Interviewer: The target is an F-box protein from Solanum: MKQTPPLFLQIARYNYLYLHGLAYYSQLNGVNGLCCMWDSLSTRPAAIFNPSTRQVRFLPNIDGEFSSCNYSLGFEPEEKKFKVFSRYKERHWIFTLGIDESWRENKNISFAIPYFKPSVCISGVIYQLINGDIAALDIKSEKCETIALWNSLAFPQYGMV

The starting minibinder is: HSSTTAIFMRLKNGRYLLVFELHDEDGEVTSRRFLVLDSDGNRLSAGRTTATLDEIVRAAEES

Predicted starting complex, target first:
């Protein structure tokens, strides 16, 4: 019997789970077949997991130090590249799978992104809730913009006080 | 103690719907934020709402 509809992305929720000896938050479901796993409460490196092959690859530590931070995995479909995004010591960092040997700073973002909250990658853009608005991080350009949510009249309003 | 849940759906009309649900301490949804995209990823609408998830889905499929 199907749980939710099979075309729907599973609800992302930050929890601690035990998988392959790692404790991590709620997994990002299926960014083009890969998962990023981490534990923000330990110094273990973040890992990229391929569920189809059960292979695990560890990412390097940011800035050469053991760090406790959060990550967002995205896929850019035109260039067919996976990128991992993070924030560490008030700076933004990027790691392109298969290309980068170390984390590189993303100087295109001037505001805090709380990567510990759920994010969803759709058509080369990572979406995340920030201060009640939606942040849209374009994976190809590595630039982020905020979608202001002022117009609530797009849908019917019922029952909320 | 509050939490946020992200829900991502592919709609019957080929659109994408992203909803963030904010929960209170009892686990009840207090507010929703939504983003509707066409099949190419272009933004069709976005906003805050008191509507239920089912109402948001119907509106996004019918507009």
């Amino acid at each position: 019997m199907k749980q939710t509809p099979p075309l729907f992305l599973q609800i992302a929720r930050y929890n601690y789970l035990y998988l392959h000896g790692l404790a991590y938050y709620s997994q990002l479901n299926g960014v083009n077949g890969l998962c990023c796993m981490w534990d923000s409460l330990s110094t273990r490196p973040a890992a990229i997991f391929n569920p189809s092959t059960r292979q695990v690859r560890f990412l390097p530590n940011i800035d050469g130090e053991f760090s406790s931070c959060n990550y967002s995995l995205g896929f850019e479909p035109e260039e067919k590249k996976f990128k991992v995004f993070s924030r560490y010591k008030e700076r933004h960092w990027i790691f392109t799978l298969g290309i980068d040997e170390s984390w590189r700073e993303n100087k295109n973002i001037s505001f805090a992104i709380p990567y510990f909250k759920p994010s969803v990658c759709i058509s080369g853009v990572i979406y995340q809730l920030i201060n009640g608005d939606i942040a849209a991080l374009d994976i190809k350009s590595e630039k982020c913009e905020t979608i202001a949510l002022w117009n609530s009249l797009a849908f019917p309003q019922y029952g909320m006080v | 103690h509050s939490s946020t849940t992200a829900i991502f759906m592919r709609l019957k009309n080929g659109r994408y719907l992203l909803v963030f649900e904010l929960h209170d301490e009892d686990g009840e949804v207090t507010s929703r934020r939504f983003l509707v995209l066409d099949s190419d990823g272009n933004r069709l609408s976005a906003g805050r709402t008191t509507a239920t998830l089912d109402e948001i889905v119907r509106a996004a499929e019918e507009s």

Designer: Nothing here is measured; every structure and every effect on binding is a model's prediction.

Interviewer: The first trial is L37F+A59V. The binder's Leu37 rests against the target's Ile122 and Tyr127, and its Ala59 against Phe155. Does this reduce predicted affinity?

Designer: Yes, greatly. No reliable binding arrangement emerges. Both changes add bulk, so crowding is plausible. The starting design remains the template, our best so far.

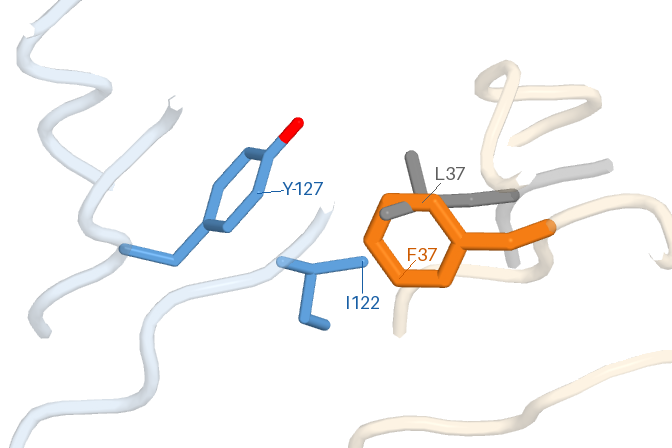
L37F beside Ile122 and Tyr127, with the old side chain gray, the new one orange and target residues blue. Throughout, dashed lines are the polar contacts of just the one model drawn; the text counts only contacts that most of the models share.

Interviewer: In M9P+L35I, Met9 contacts the target's Phe8, and Leu35 its Tyr127 and Ile147. Does affinity fall?

Designer: No, predicted affinity seems steady, and the template stays. The binder shifts: Pro9 finds no lasting partner, Ile35 meets the target's Tyr127 and Ile134, and binder Arg43 loses its salt bridge to Glu145. Isoleucine may preserve enough hydrophobic contact.

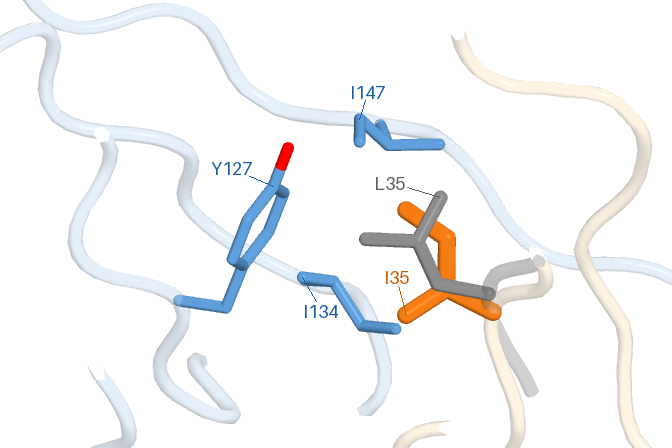
L35I with target Tyr127, Ile134 and Ile147.

Interviewer: Next is F8Y+R33A. Binder Phe8 touches the target's Leu9, Val120 and Ile122, with a backbone hydrogen bond to Leu9. Arg33 touches target Leu129 and Leu149 and hydrogen-bonds to Gly132's backbone. How does affinity change?

Designer: The model says it probably rises, and this becomes the template. Tyr8 keeps Val120 and Ile122, while Ala33 only grazes the two leucines. Lost contacts don't explain a gain, though removing a charge beside hydrophobic residues might help.

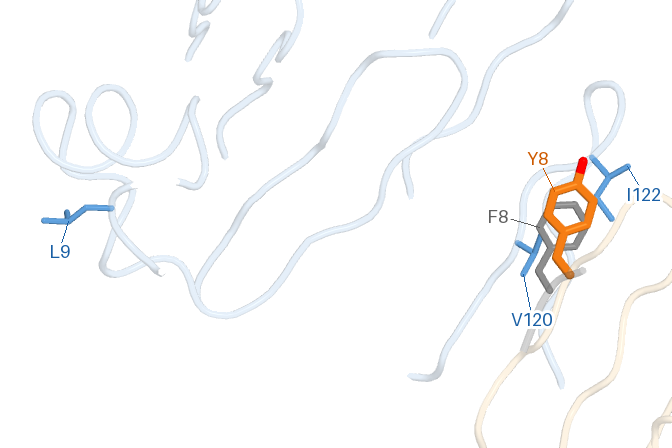
F8Y with target Leu9, Val120 and Ile122.

Interviewer: A33F+L35S replaces that alanine and the leucine against target Tyr127 and Ile147. Does it weaken predicted binding?

Designer: Yes, severely, leaving no trustworthy placement. Small, polar serine probably leaves a hydrophobic patch uncovered, and phenylalanine may not fit. We drop both.

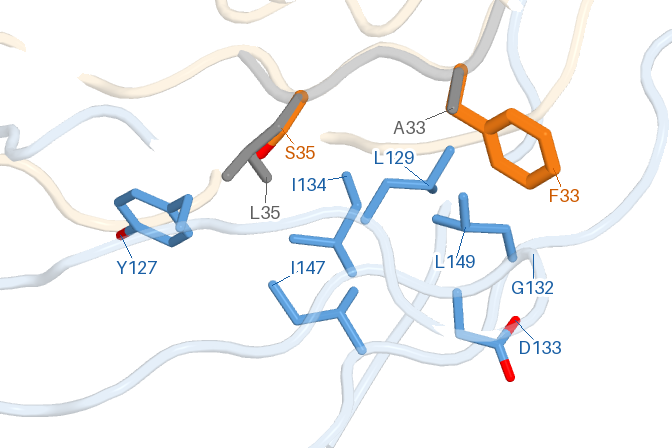
A33F+L35S laid onto the earlier pose, near target Tyr127, Leu129, Ile147 and Leu149.

Interviewer: Consider A6Y+R48D. Ala6 brushes the target's Pro118 and Val120. Arg48 forms a salt bridge with target Asp133, leans on Leu149 and hydrogen-bonds to the nearby backbone. Does affinity drop?

Designer: Yes, it seems to drop sharply, and the model cannot settle on a complex. Aspartate could repel Asp133, or tyrosine could crowd the binder's first strand. The template stays.

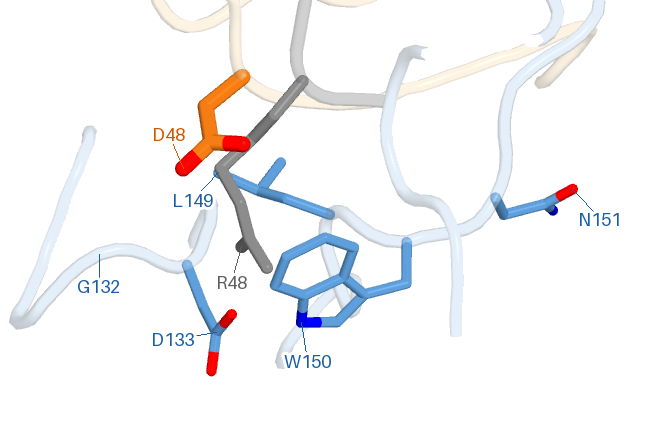
R48D with target Gly132, Asp133 and Leu149.

Interviewer: L18F+F20Y alters the second strand, where Leu18 meets the target's Val120 and Tyr127, and Phe20 its Gln128, Leu129 and Ile134. What happens to affinity?

Designer: It probably falls a long way, since the prediction gives no dependable docking. This hydrophobic surface may lack room for a new ring or hydroxyl. Neither is kept.

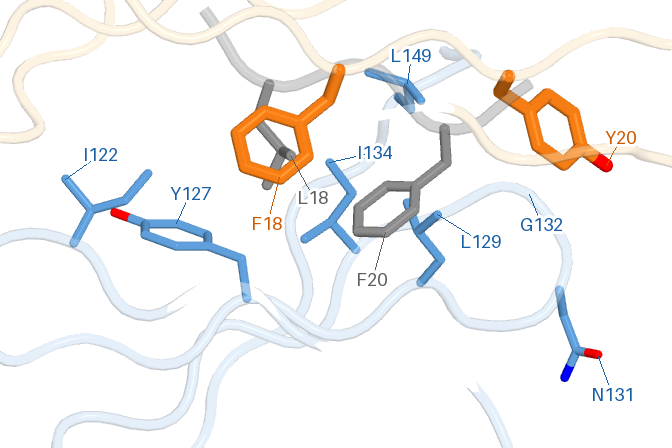
L18F+F20Y near target Ile122, Tyr127, Leu129 and Ile134.

Interviewer: With L35F+G41A, Leu35 starts against target Tyr127 and Ile147, while Gly41, in a loop, skims Ser123 and Tyr127. Is predicted affinity reduced?

Designer: Yes, heavily, again without a credible bound structure. The ring may be too large, or the loop may need glycine's flexibility. We keep the template.

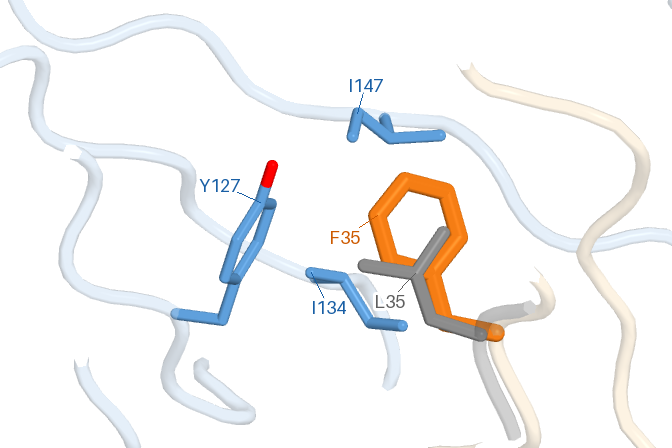
L35F with target Tyr127, Ile134 and Ile147.

Interviewer: Then comes Y16Q+F34Y. Tyr16 lies against the target's Ile122, and Phe34 now only grazes its Ile134 and Leu149. Does this reduce affinity?

Designer: No, predicted affinity seems to increase, making this the template. Gln16 brushes target Ile122 and Ser123, binder Leu18 gains contact with Ile122, and Tyr34 settles against target Phe155 and Pro156. Aromatic rings pair well with both, which may explain the gain, though neither change is isolated.

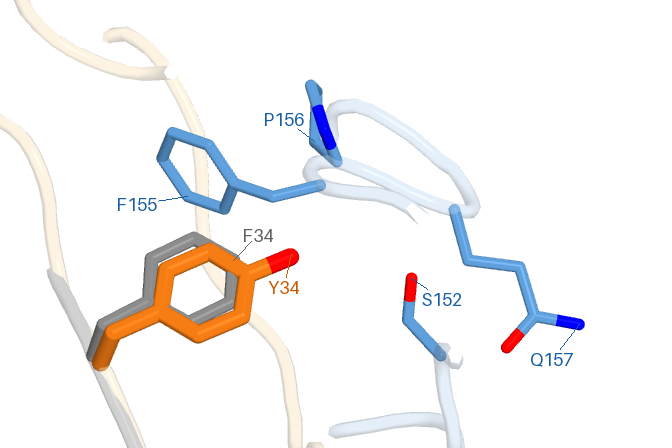
F34Y with target Ser152, Phe155 and Pro156.

Interviewer: In R43E+L44I, Arg43 has a salt bridge to the target's Glu145 and touches its Ile147, while Leu44 has no regular partner. How does affinity respond?

Designer: It probably declines in the model, so the template stands. Glu43 still touches Ile147, and Ile44 remains unengaged. The binder moves and its Tyr34 gains a hydrogen bond to target Ser152, but trading the salt bridge for like charges likely costs more.

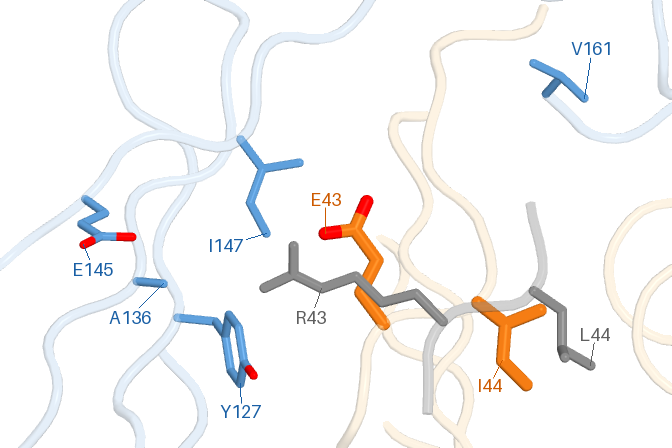
R43E+L44I near target Glu145 and Ile147.

Interviewer: What about A6G+F20Y? Ala6 skims target Pro118 and Val120, and Phe20 sits against Gln128, Leu129 and Ile134. Does it lower predicted affinity?

Designer: Yes, by a lot, and we discard it. Gly6 loses touch, while Tyr20 keeps those neighbors and hydrogen-bonds to the target's Tyr127 backbone. That bond may not repay burying a hydroxyl, and glycine may loosen the strand.

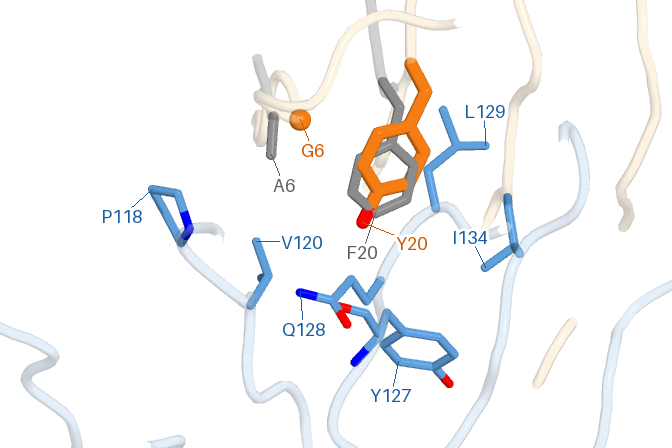
A6G+F20Y with target Pro118, Val120, Tyr127, Leu129 and Ile134.

Interviewer: F20E+R48P replaces the same ring and the arginine paired with target Asp133. Does affinity suffer?

Designer: Yes, it seems to collapse, with no convincing complex predicted. Glutamate would put charge on a hydrophobic patch, and proline could distort the fourth strand. Neither carries forward.

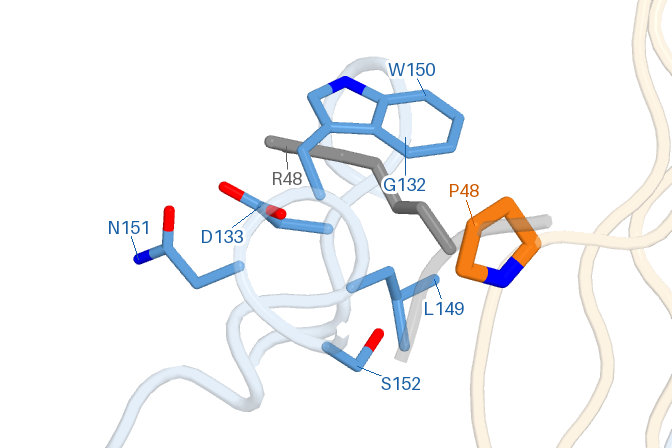
R48P with target Gly132, Asp133, Leu149 and Asn151.

Interviewer: Take G41A+R48M. Gly41 brushes the target's Ser123 and Tyr127. Arg48 engages its Asp133, Gly132, Leu149 and Asn151. How does affinity change?

Designer: Predicted affinity probably holds level, and so the template stays. The binder shifts, and its Ala59 leaves target Phe155. Ala41 grazes Ser123, and Met48 retains only Leu149, suggesting that a long chain there can manage without the charge. Tolerance of Ala41 also points to L35F as the earlier problem, albeit on another template.

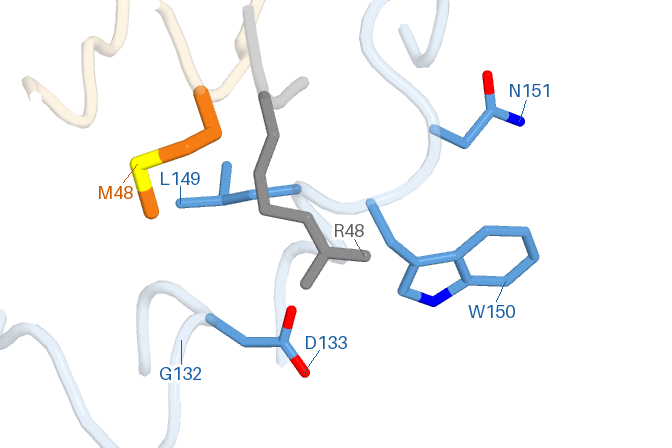
R48M with target Asp133, Leu149 and Asn151.

Interviewer: L35T+L37Y changes the third strand's leucines, Leu35 against target Tyr127 and Ile147, and Leu37 against Ile122. Does it reduce predicted affinity?

Designer: Yes, drastically. The binder's position becomes uncertain, and the template stays. As in earlier pairs, a polar residue at 35 or a ring at 37 may spoil a close hydrophobic fit.

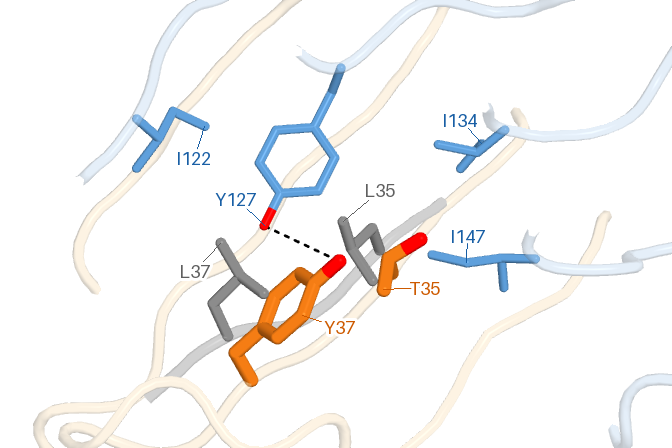
L35T+L37Y with target Ile122, Tyr127, Ile134 and Ile147.

Interviewer: In F20Y+A59I, Phe20 contacts target Gln128, Leu129 and Ile134, and Ala59, on the helix, contacts Phe155. Does affinity go down?

Designer: Yes, predicted affinity seems to decrease, so neither stays. The binder shifts, and Tyr20 hydrogen-bonds to the target's backbone at Pro118 and Tyr127 but loses Ile134. Ile59 only brushes target Pro156. Hydrophobic fit may matter more than added hydrogen bonds.

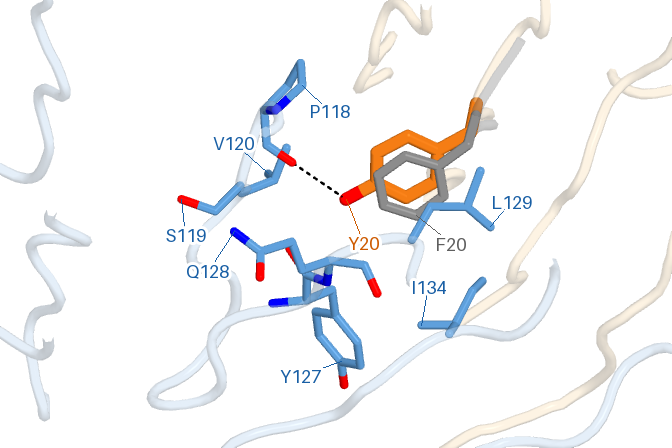
F20Y with target Pro118, Tyr127, Gln128, Leu129 and Ile134.

Interviewer: F20I+D40H swaps that phenylalanine again, plus Asp40, a loop residue grazing target Ser123. What does it do to affinity?

Designer: It probably lowers it, by the prediction, and we keep the template. His40 still grazes Ser123, but Ile20 reaches only target Leu129. Isoleucine is likely too short to cover the patch.

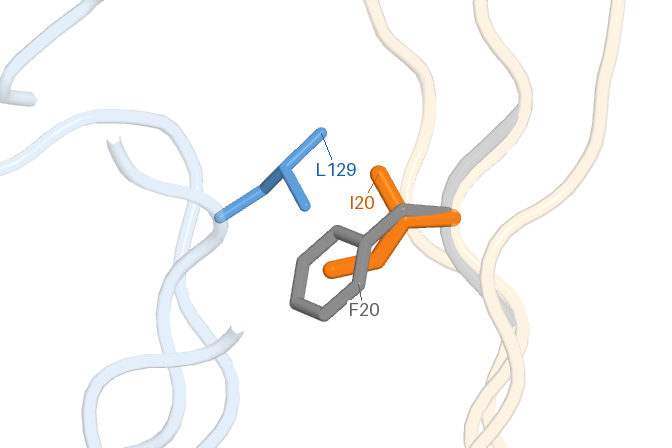
F20I beside target Leu129, with the old binder laid onto the new pose.

Interviewer: In Q16F+S45A, Gln16 lightly touches the target's Ile122 and Ser123, and Ser45 its Phe155. Does predicted binding weaken?

Designer: Yes, and both are dropped. Phe16 presses against Ile122 and Ala45 against Phe155, so the contacts don't explain the loss.

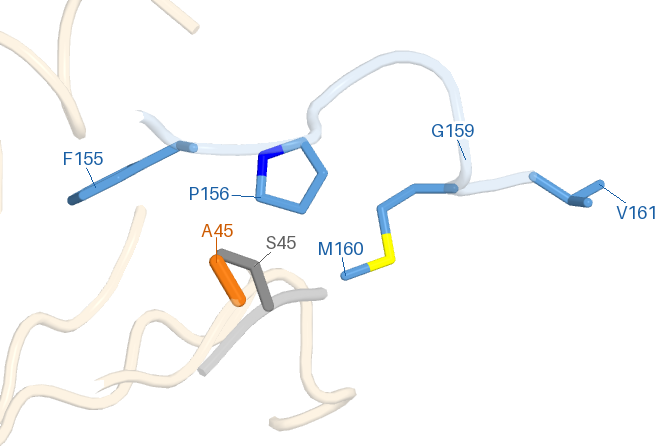
S45A near target Phe155 and Pro156.

Interviewer: For Y8H+A60V, Tyr8 rests on the target's Val120 and Ile122, and Ala60 on its Phe155. Does affinity decrease?

Designer: No, it seems steady in the model, leaving the template in place. His8 keeps the same partners, while Val60 has no persistent contact. A smaller, more polar ring apparently serves at position 8.

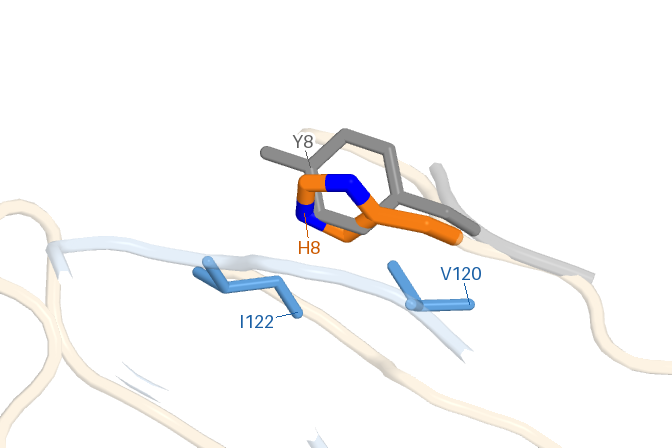
Y8H with target Val120 and Ile122.

Interviewer: A6L+R43E replaces the alanine skimming target Pro118 and Val120, and the arginine paired with Glu145. How does affinity fare?

Designer: Predicted affinity probably falls, so the template remains. Leu6 contacts target Pro118, Ser119 and Val120, but the binder moves and its Tyr8 loses Val120. Glu43 keeps only target Ile147, and the missing salt bridge may again outweigh new contacts.

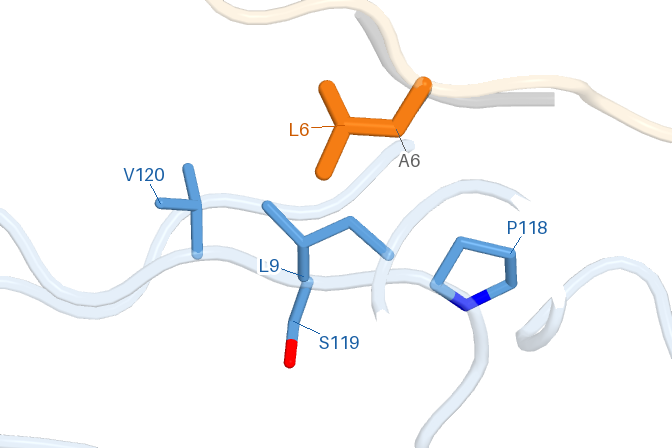
A6L near target Pro118, Ser119 and Val120, with the old binder laid onto the new pose.

Interviewer: In T5L+R43W, Thr5 brushes the target's Pro118, and Arg43 meets its Glu145 and Ile147. Does this reduce predicted affinity?

Designer: Yes, it reduces it, and neither is kept. Leu5 finds no stable partner. Trp43 touches Ile147 but cannot form the salt bridge, suggesting that the positive charge itself helps.

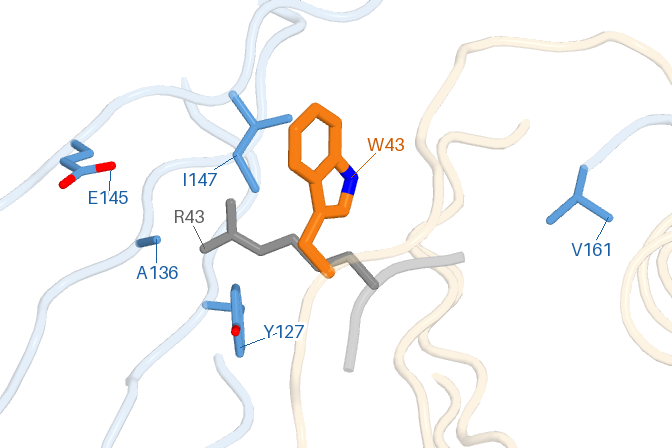
R43W with target Glu145 and Ile147.

Interviewer: Which design is best overall?

Designer: The one carrying F8Y+R33A+Y16Q+F34Y, predicted to bind far better than the start, with a confidently modelled interface: HSSTTAIYMRLKNGRQLLVFELHDEDGEVTSRAYLVLDSDGNRLSAGRTTATLDEIVRAAEES

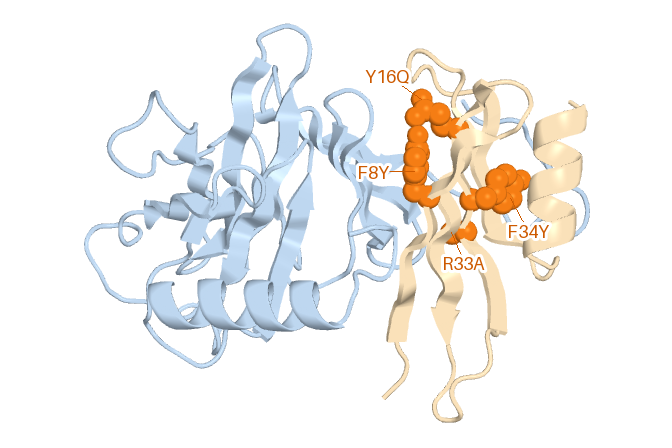
The final complex, with the target pale blue, the binder pale orange and side chains differing from the start as orange spheres.

Interviewer: What does this target want from a binder?

Designer: The predictions favor a closely fitted hydrophobic face. Binder Leu18, Leu22, Leu35 and Leu37 cover the target's Val120, Ile122, Tyr127, Leu129 and Ile147, with isoleucine tolerated at 35. Phenylalanine suits position 20, against target Gln128, Leu129 and Ile134, and a ring suits position 8. Binder Tyr34, Val36, Ala59 and Ala60 gather around target Phe155.

They also favor arginine at 43, facing target Glu145, although one shifted design holds level without that bridge. Position 48 takes a long side chain along target Leu149, either arginine, which also pairs with Asp133, or methionine. The best design has alanine at 33 and glutamine at 16.

They disfavor rings at 18, 35 and 37, small polar residues at 35, tyrosine, isoleucine or glutamate at 20, added bulk at 59, acids at 43 or 48, and proline at 48. Because the changes come in pairs, each preference is an inference.